Changing an antibody Fv against a bacterial GTP cyclohydrolase

The target, a bacterial GTP cyclohydrolase: MFLIELTYIRDLAYIDSLLRAHNAFLQQHYDAGHFLFSGRKVPREGGLIVANFSSLQAAHEAIQQDPFYQYGAAEYRFIEFAPTRVHPDAQQQFEHVVNNN

The starting Fv: VH: EVQLVESGGGLIQPGGSLRLSCAASGLTLSKHYMHWVRQAPGKGLEWVSVLENSGFAKYADSVKGRFTISRNNSKNTLYLQMNSLRAEDTAIYYCARGYKGGLDSWGQGTLVTVSS VL: DIQMTQSPSSVSASVGDRVTITCRASQGILDNLAWYQQKPGKAPQLLIYAGSKLQSGVPPRFSGSGSGTDFTLTITSLQPEDFASYYCQQLLMKTPPTFGGGTKVEIK

Backbone model:
Amino acid sequence: MFLIELTYIRDLAYIDSLLRAHNAFLQQHYDAGHFLFSGRKVPREGGLIVANFSSLQAAHEAIQQDPFYQYGAAEYRFIEFAPTRVHPDAQQQFEHVVNNN
Amino acid sequence: EVQLVESGGGLIQPGGSLRLSCAASGLTLSKHYMHWVRQAPGKGLEWVSVLENSGFAKYADSVKGRFTISRNNSKNTLYLQMNSLRAEDTAIYYCARGYKGGLDSWGQGTLVTVSS
Amino acid sequence: DIQMTQSPSSVSASVGDRVTITCRASQGILDNLAWYQQKPGKAPQLLIYAGSKLQSGVPPRFSGSGSGTDFTLTITSLQPEDFASYYCQQLLMKTPPTFGGGTKVEIK
């Protein structure tokens, strides 16, 4: 599992000009089962994506399709983690990625 | 204050190898996109490589398969490993930080001369 | 790859002149263009980023304009210290970030 952090490096007008295409990119990866949830940082300085990829290489290849990456709107940090716990109410959604140590 | 200091340049014969270093202070290399840019004597600037903060690397077609960009985070140092050097690789090599659509900090450069 | 065509290759001008340098991208780059100044024997220095934004410490006589494919660097009143070479660069992350061929500004 990856936590993918986006940090905006352009102003919000520039970000908004790419937002429609960025949302289409997100939807494609939600449809493929790669993205589990995502959202904006508070304050609006970037975003977070929780993603299921088998490797860092796969996660980076997916991010190369992001208009925010392609047009230099954001920088990306990738944190790989092994989920070991999940809230009982979300158990069904995460059962295939959780490893109880 | 950001400072970038390149080293490791020198005279080498064709087919040889060199490793360039770029020691950084005033910034954490792993948080930034870091570039190598070269300039042949009397010529313009040529982009060579970038190492993204994520660790992914990209290269100019002219150096793909011969050059490798890397970093050591504990030493805060960027590297360019140059193999199978050719006469056309003769240049001053600069390291630079990429930020907000520009290379906003540059080192002084290190000279690489490839000749027999 | 995106080819950056920079013109003129050189210009001779007097102190106080307005100097204009153009840069054209072979395909659209939005505002992802930077301008650099390089004095003889020195490393390049960033002047303009994001097509038109002035880097900290750069005199206001420098300005950048344009978007898409056509970009301009303007020096509104040339000073003796502006004798240098100038380069544009596109910095799209989906392609190699290529430079223009450069413009040498000579003080007459």

Antibody residues are marked HC (heavy chain) or LC (light chain) and numbered sequentially along each chain; unmarked residues are the target's. Structures and outcomes alike were computed, so every verdict came from a prediction and none from an assay.

The site spanned helical residues (Y14, H60, Y69, Q70, Y71), a strand (E75 to F78) and a loop (I9, R10). At the start, HC CDR-H2 faced H60, Y69 and the strand, while CDR-H3 reached I9. The LC loops covered R10, D11, Y14 and Y69 to Y71. Each variant was compared with the baseline, the best design up to that point.

1. HC E52→R + LC L92→I. HC E52 hydrogen-bonded to H60 and Y69 and lay against the latter; LC L92 rested on Y71. Predicted binding trailed the baseline by a wide margin, and the pair was dropped. The model could not place the antibody reliably. Swapping an acid for a longer, positive side chain may have disrupted those hydrogen bonds, though the LC change could also be responsible.

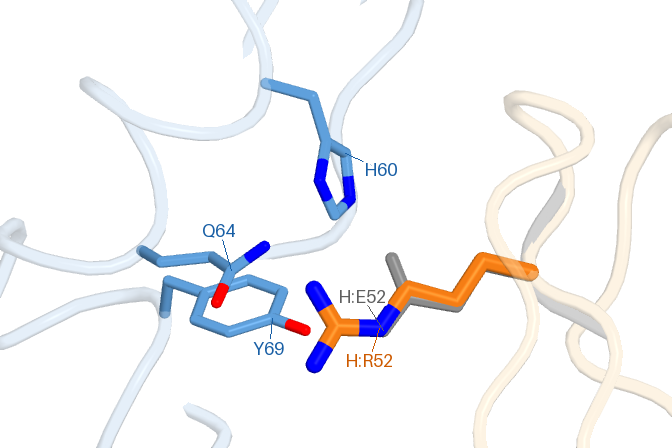
HC E52→R, laid onto the earlier pose near H60, Q64 and Y69, with the old side chain gray, the new one orange and the target blue. Throughout, dashed lines are the polar contacts of just the one model drawn; the text follows the consensus of the predictions, so the two can differ.

2. HC F56→M + LC L30→H. HC F56 leaned on H60, and LC L30 on Y14 and Y71. The predicted direction for binding was sharply downward, so the baseline stood. No dependable structure emerged. Losing an aromatic ring at one contact and making the other more polar could each have weakened the packing.

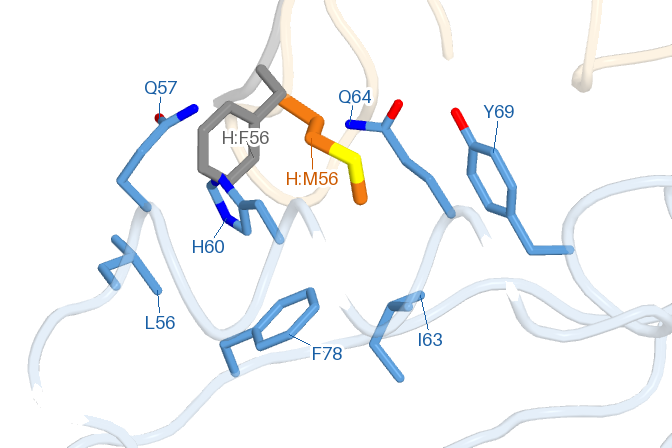
HC F56→M among target residues including Q57, H60, Q64 and Y69.

3. HC Y99→H. The tyrosine only grazed I9 and E75. In this binder, the change did not appreciably alter predicted binding and was not kept. The histidine made no lasting contact, suggesting that the original ring had contributed little in this design.

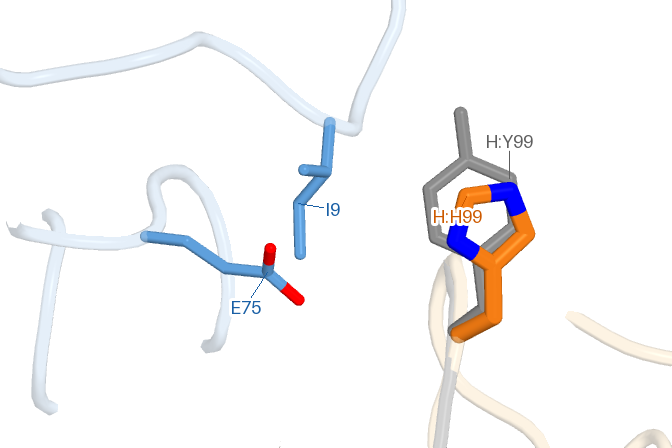
HC Y99→H beside I9 and E75.

4. HC G98→I + HC K100→W. HC G98 brushed E75, and HC K100 lay against I9. For this pair, predicted binding worsened greatly, and neither change was retained. The pose became uncertain. Both replacements added bulk to CDR-H3, which may have crowded the interface or reshaped the loop.

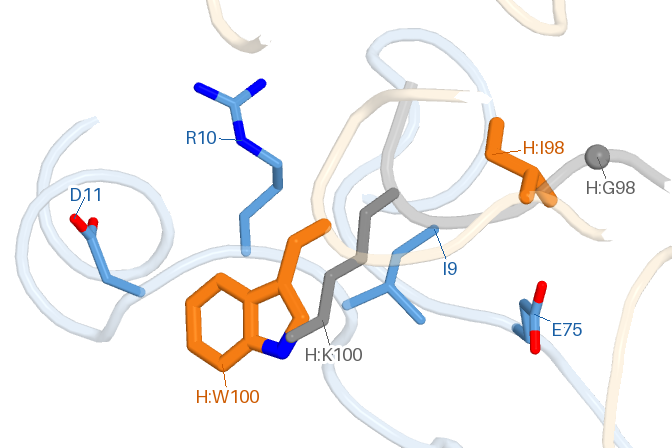
HC G98→I + HC K100→W near I9, R10, D11 and E75.

5. LC D31→E + LC L92→Y. LC D31 formed a salt bridge with R10 and touched Y14, while LC L92 sat against Y71. After these changes, the expected affinity was far lower, and the baseline remained. There was no trustworthy pose to inspect. Because glutamate preserved the charge, its extra length or the tyrosine's bulk seemed the likelier problem.

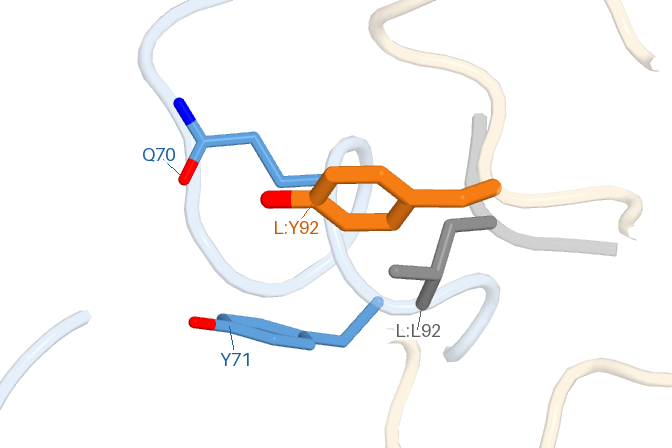
LC L92→Y beside Q70 and Y71.

6. LC D31→V. This time the aspartate that paired with R10 and touched Y14 was changed alone. Placed in the baseline, valine left predicted binding about where it was and was not adopted. It only skimmed R10 and Y14. The salt bridge was apparently dispensable, as can happen when water competes for the charges.

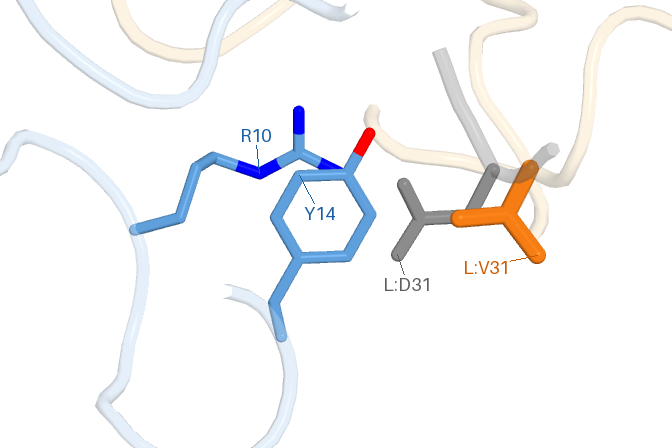
LC D31→V next to R10 and Y14.

7. LC N32→H + LC A50→Q + LC K53→R. LC N32 hydrogen-bonded to R10 and Y14, LC A50 just reached R10, and LC K53 formed a salt bridge with D11. Modelled binding fell far short of the baseline, and the set was discarded. With no reliable pose, the cause stayed open; one possibility is that histidine could not reproduce the asparagine's hydrogen-bond geometry.

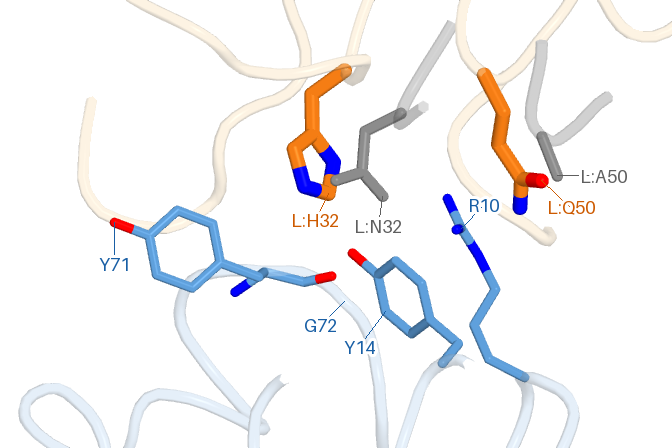
LC N32→H + LC A50→Q near R10, Y14, Y71 and G72.

8. LC T95→G. This CDR-L3 threonine had no consistent contact with the target. Predicted binding moved upward, and the variant became the baseline. The glycine made no steady contact either, while LC D31 lost its packing on Y14 and LC K94 its hydrogen bond to Y71. The contacts did not explain the gain; extra backbone freedom may have helped the loop settle.

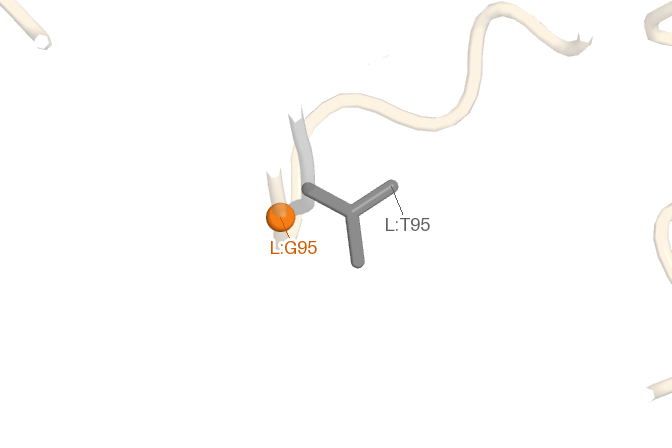
LC T95→G, with no target residue close enough to draw.

9. HC E52→S + HC K58→W + LC N32→Y. HC E52 and HC K58 both hydrogen-bonded to Y69, with the glutamate also packing there, and LC N32 hydrogen-bonded to Y14. Together, the changes greatly reduced predicted binding and were set aside. The model found no convincing arrangement. A shortened side chain and new bulky rings plausibly disturbed the polar contacts on both chains.

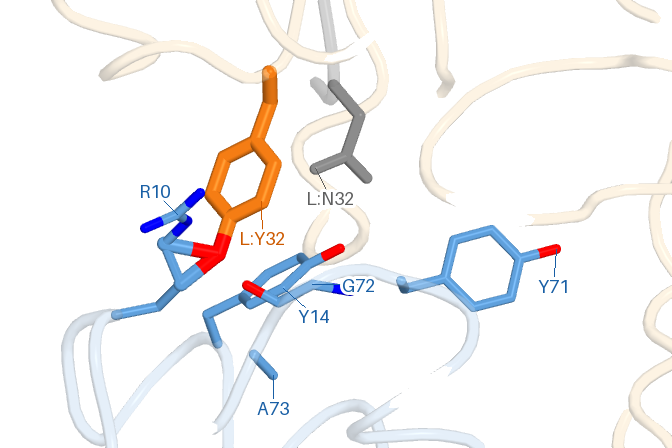
LC N32→Y near R10, Y14, Y71, G72 and A73.

10. HC S54→E + HC K100→I + LC A50→W. HC S54 sat against F78, while HC K100 and LC A50 had only glancing contact with I9 and R10, respectively. Here predicted binding improved, and all three entered the baseline. HC E54 packed against R77 and F78, LC W50 lay on R10, and HC I100 had no steady partner. Elsewhere, HC E52 regained its hydrogen bond to H60, HC F56 traded Q64 for L56, and HC N53 lost its bond to the Y76 backbone. Tryptophan against arginine can make a favorable cation–π contact, but its share was not isolated.

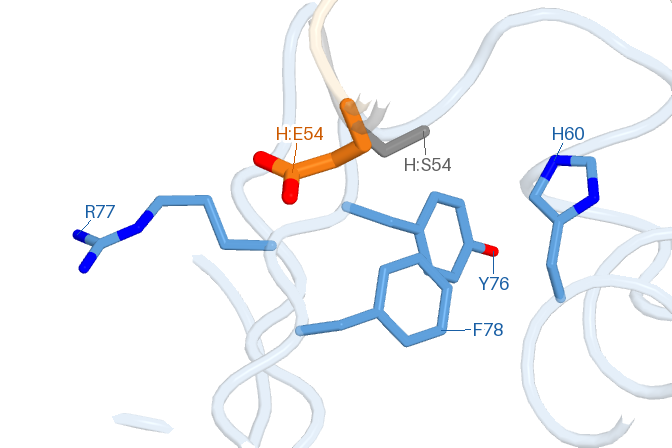
HC S54→E beside H60, Y76, R77 and F78.

11. HC E54→S + HC G102→P. HC E54 rested on R77 and F78; HC G102 had no regular target contact. After this pair, the expected affinity was higher, making it the new baseline. The restored serine hydrogen-bonded to H60 and packed on F78. The proline stayed off the target, but HC Y99 and HC I100 now packed on I9, and HC F56 returned from L56 to Q64. Proline may have steadied CDR-H3, although the serine could equally explain the gain.

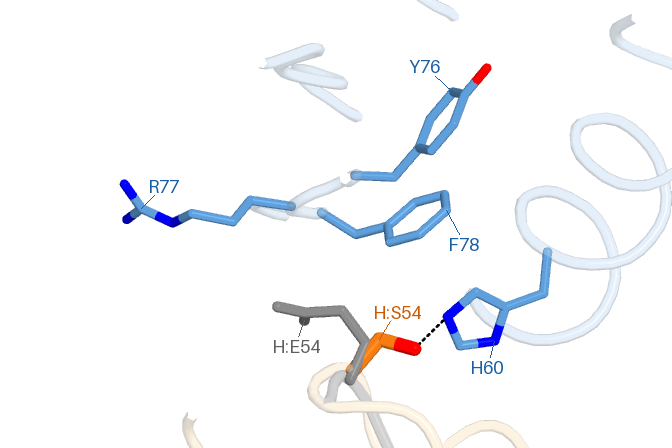
HC E54→S beside H60, Y76, R77 and F78.

12. LC G28→P + LC L30→I. LC G28 lightly touched Y71, and LC L30 packed against Y14 and Y71. Introduced into the baseline, the pair left modelled binding essentially unchanged and was not carried forward. The proline made no stable contact, while isoleucine kept both tyrosine partners. A similarly sized hydrophobic side chain seemed able to do the same job.

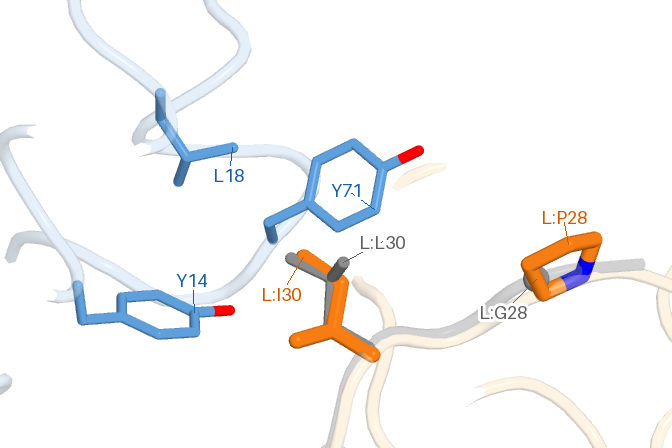
LC G28→P + LC L30→I near Y14, L18 and Y71.

13. HC E52→M. The glutamate both hydrogen-bonded to Y69 and packed against it. This variant's predicted binding trailed the baseline, so glutamate stayed. Methionine preserved the packing but lost the hydrogen bond; HC Y99 gained contact with E75, and LC M93 lost its packing on Q70. This single change suggested that the polar tip mattered, consistent with the earlier variants that replaced it.

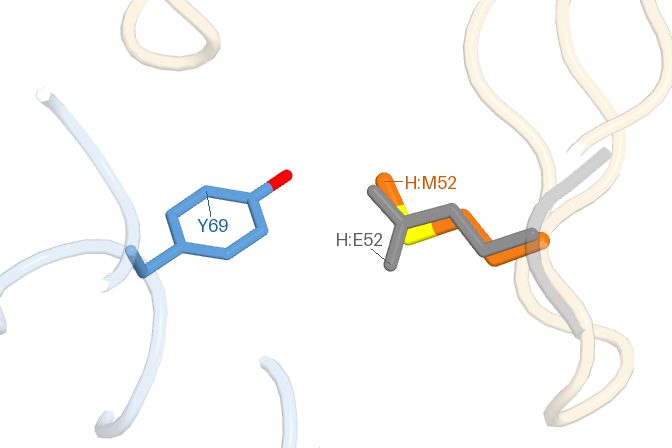
HC E52→M against Y69.

14. HC N53→T + HC F56→T + LC D31→R. HC N53 hydrogen-bonded to E75, HC F56 packed against Q57, H60 and Q64, and LC D31 paired with R10. Predicted binding headed steeply downward, and the baseline held. No credible pose resulted. Threonine probably could not cover the phenylalanine's broad patch, and arginine may have repelled R10, but these effects could not be separated.

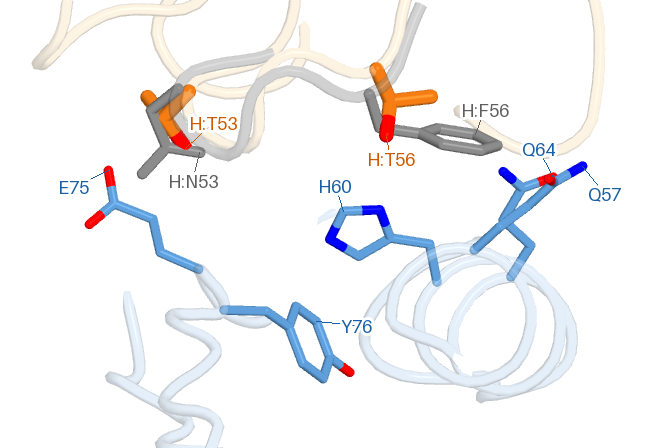
HC N53→T + HC F56→T near Q57, H60, Q64, E75 and Y76.

15. HC S54→T + HC K58→S. HC S54 hydrogen-bonded to H60 and touched F78, while HC K58 hydrogen-bonded to Y69. In this binder, the pair made little difference to predicted binding and was not kept. Threonine packed on H60 and F78, and the new serine had no steady contact. Neither lost hydrogen bond appeared essential, though the added packing may have compensated.

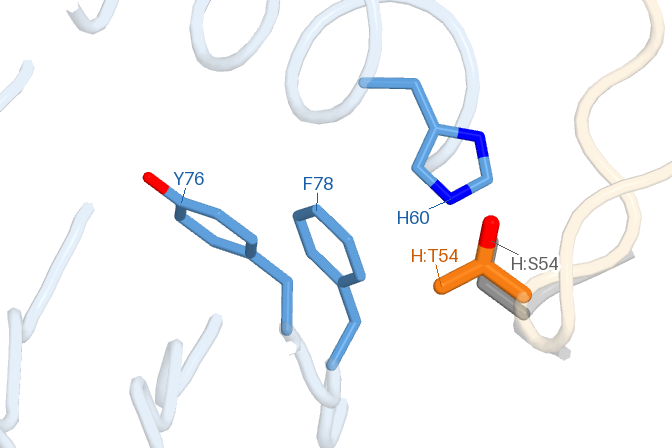
HC S54→T beside H60, Y76 and F78.

16. HC N53→Y + HC I100→M + LC L30→R. HC N53 hydrogen-bonded to E75, HC I100 packed on I9 and E75, and LC L30 on Y14 and Y71. With these changes, predicted binding worsened, and the baseline was retained. HC Y53 lay against E75 and Y76, and HC M100 against I9, Y69 and G72. LC R30 hydrogen-bonded to S17 and packed on L18 and Y71. The new contacts perhaps failed to repay the lost hydrogen bond to E75 and packing on Y14.

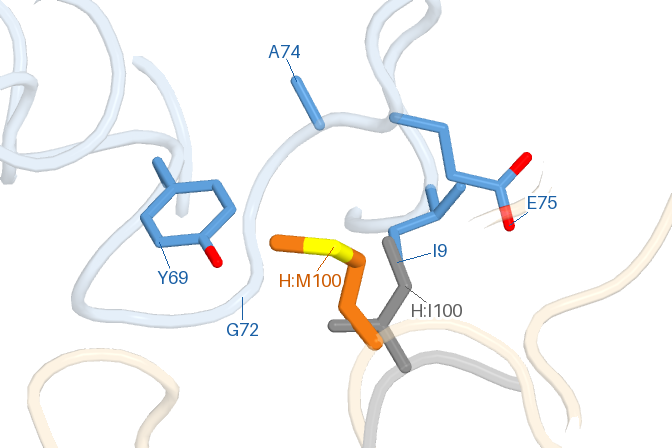
HC I100→M near I9, Y69, G72, A74 and E75.

The best design was variant 11, carrying HC K100→I + HC G102→P + LC A50→W + LC T95→G. Its modelled interface was confident, and its predicted binding was far better than at the start.

Its sequence: VH: EVQLVESGGGLIQPGGSLRLSCAASGLTLSKHYMHWVRQAPGKGLEWVSVLENSGFAKYADSVKGRFTISRNNSKNTLYLQMNSLRAEDTAIYYCARGYIGPLDSWGQGTLVTVSS VL: DIQMTQSPSSVSASVGDRVTITCRASQGILDNLAWYQQKPGKAPQLLIYWGSKLQSGVPPRFSGSGSGTDFTLTITSLQPEDFASYYCQQLLMKGPPTFGGGTKVEIK

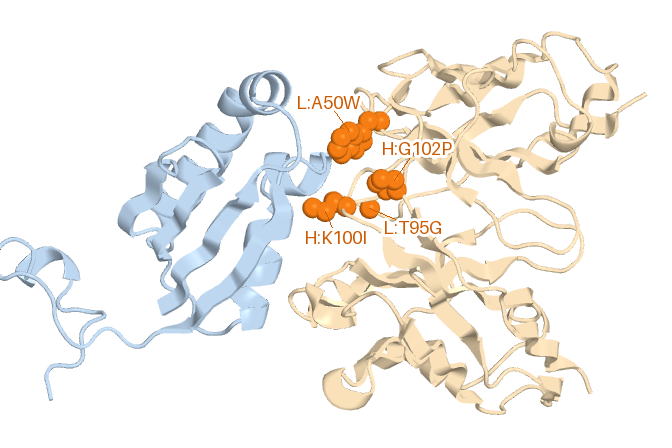
The final complex, with the target pale blue, the binder pale orange and side chains that differ from the start as orange spheres.

For this target, the predictions favored polar contacts to its tyrosines, backed by hydrophobic packing. The clearest preference was for glutamate at HC 52, hydrogen-bonding to Y69. Grouped changes also argued, less directly, for keeping an aromatic HC F56 against Q57, H60 and Q64, and asparagines at HC 53 and LC 32 to bond with E75 and Y14. Leucine or isoleucine suited LC 30 against Y14 and Y71, with LC L92 also on Y71. LC M93 and LC K94 covered Q70 but were never varied.

The favored design also placed isoleucine at HC 100 against I9 and tryptophan at LC 50 against R10, though neither was tested alone. Off the contact surface, glycine at LC 95 helped by itself, and proline at HC 102 belonged to an improving pair. Serine or threonine fitted HC 54, while the LC D31 salt bridge and HC K58 hydrogen bond looked optional.

The predictions discouraged removing the acid at HC 52, and disfavored combinations that gave up the ring at HC 56, enlarged LC 32, put polar or charged residues at LC 30, replaced LC L92, or added bulk at both HC 98 and HC 100.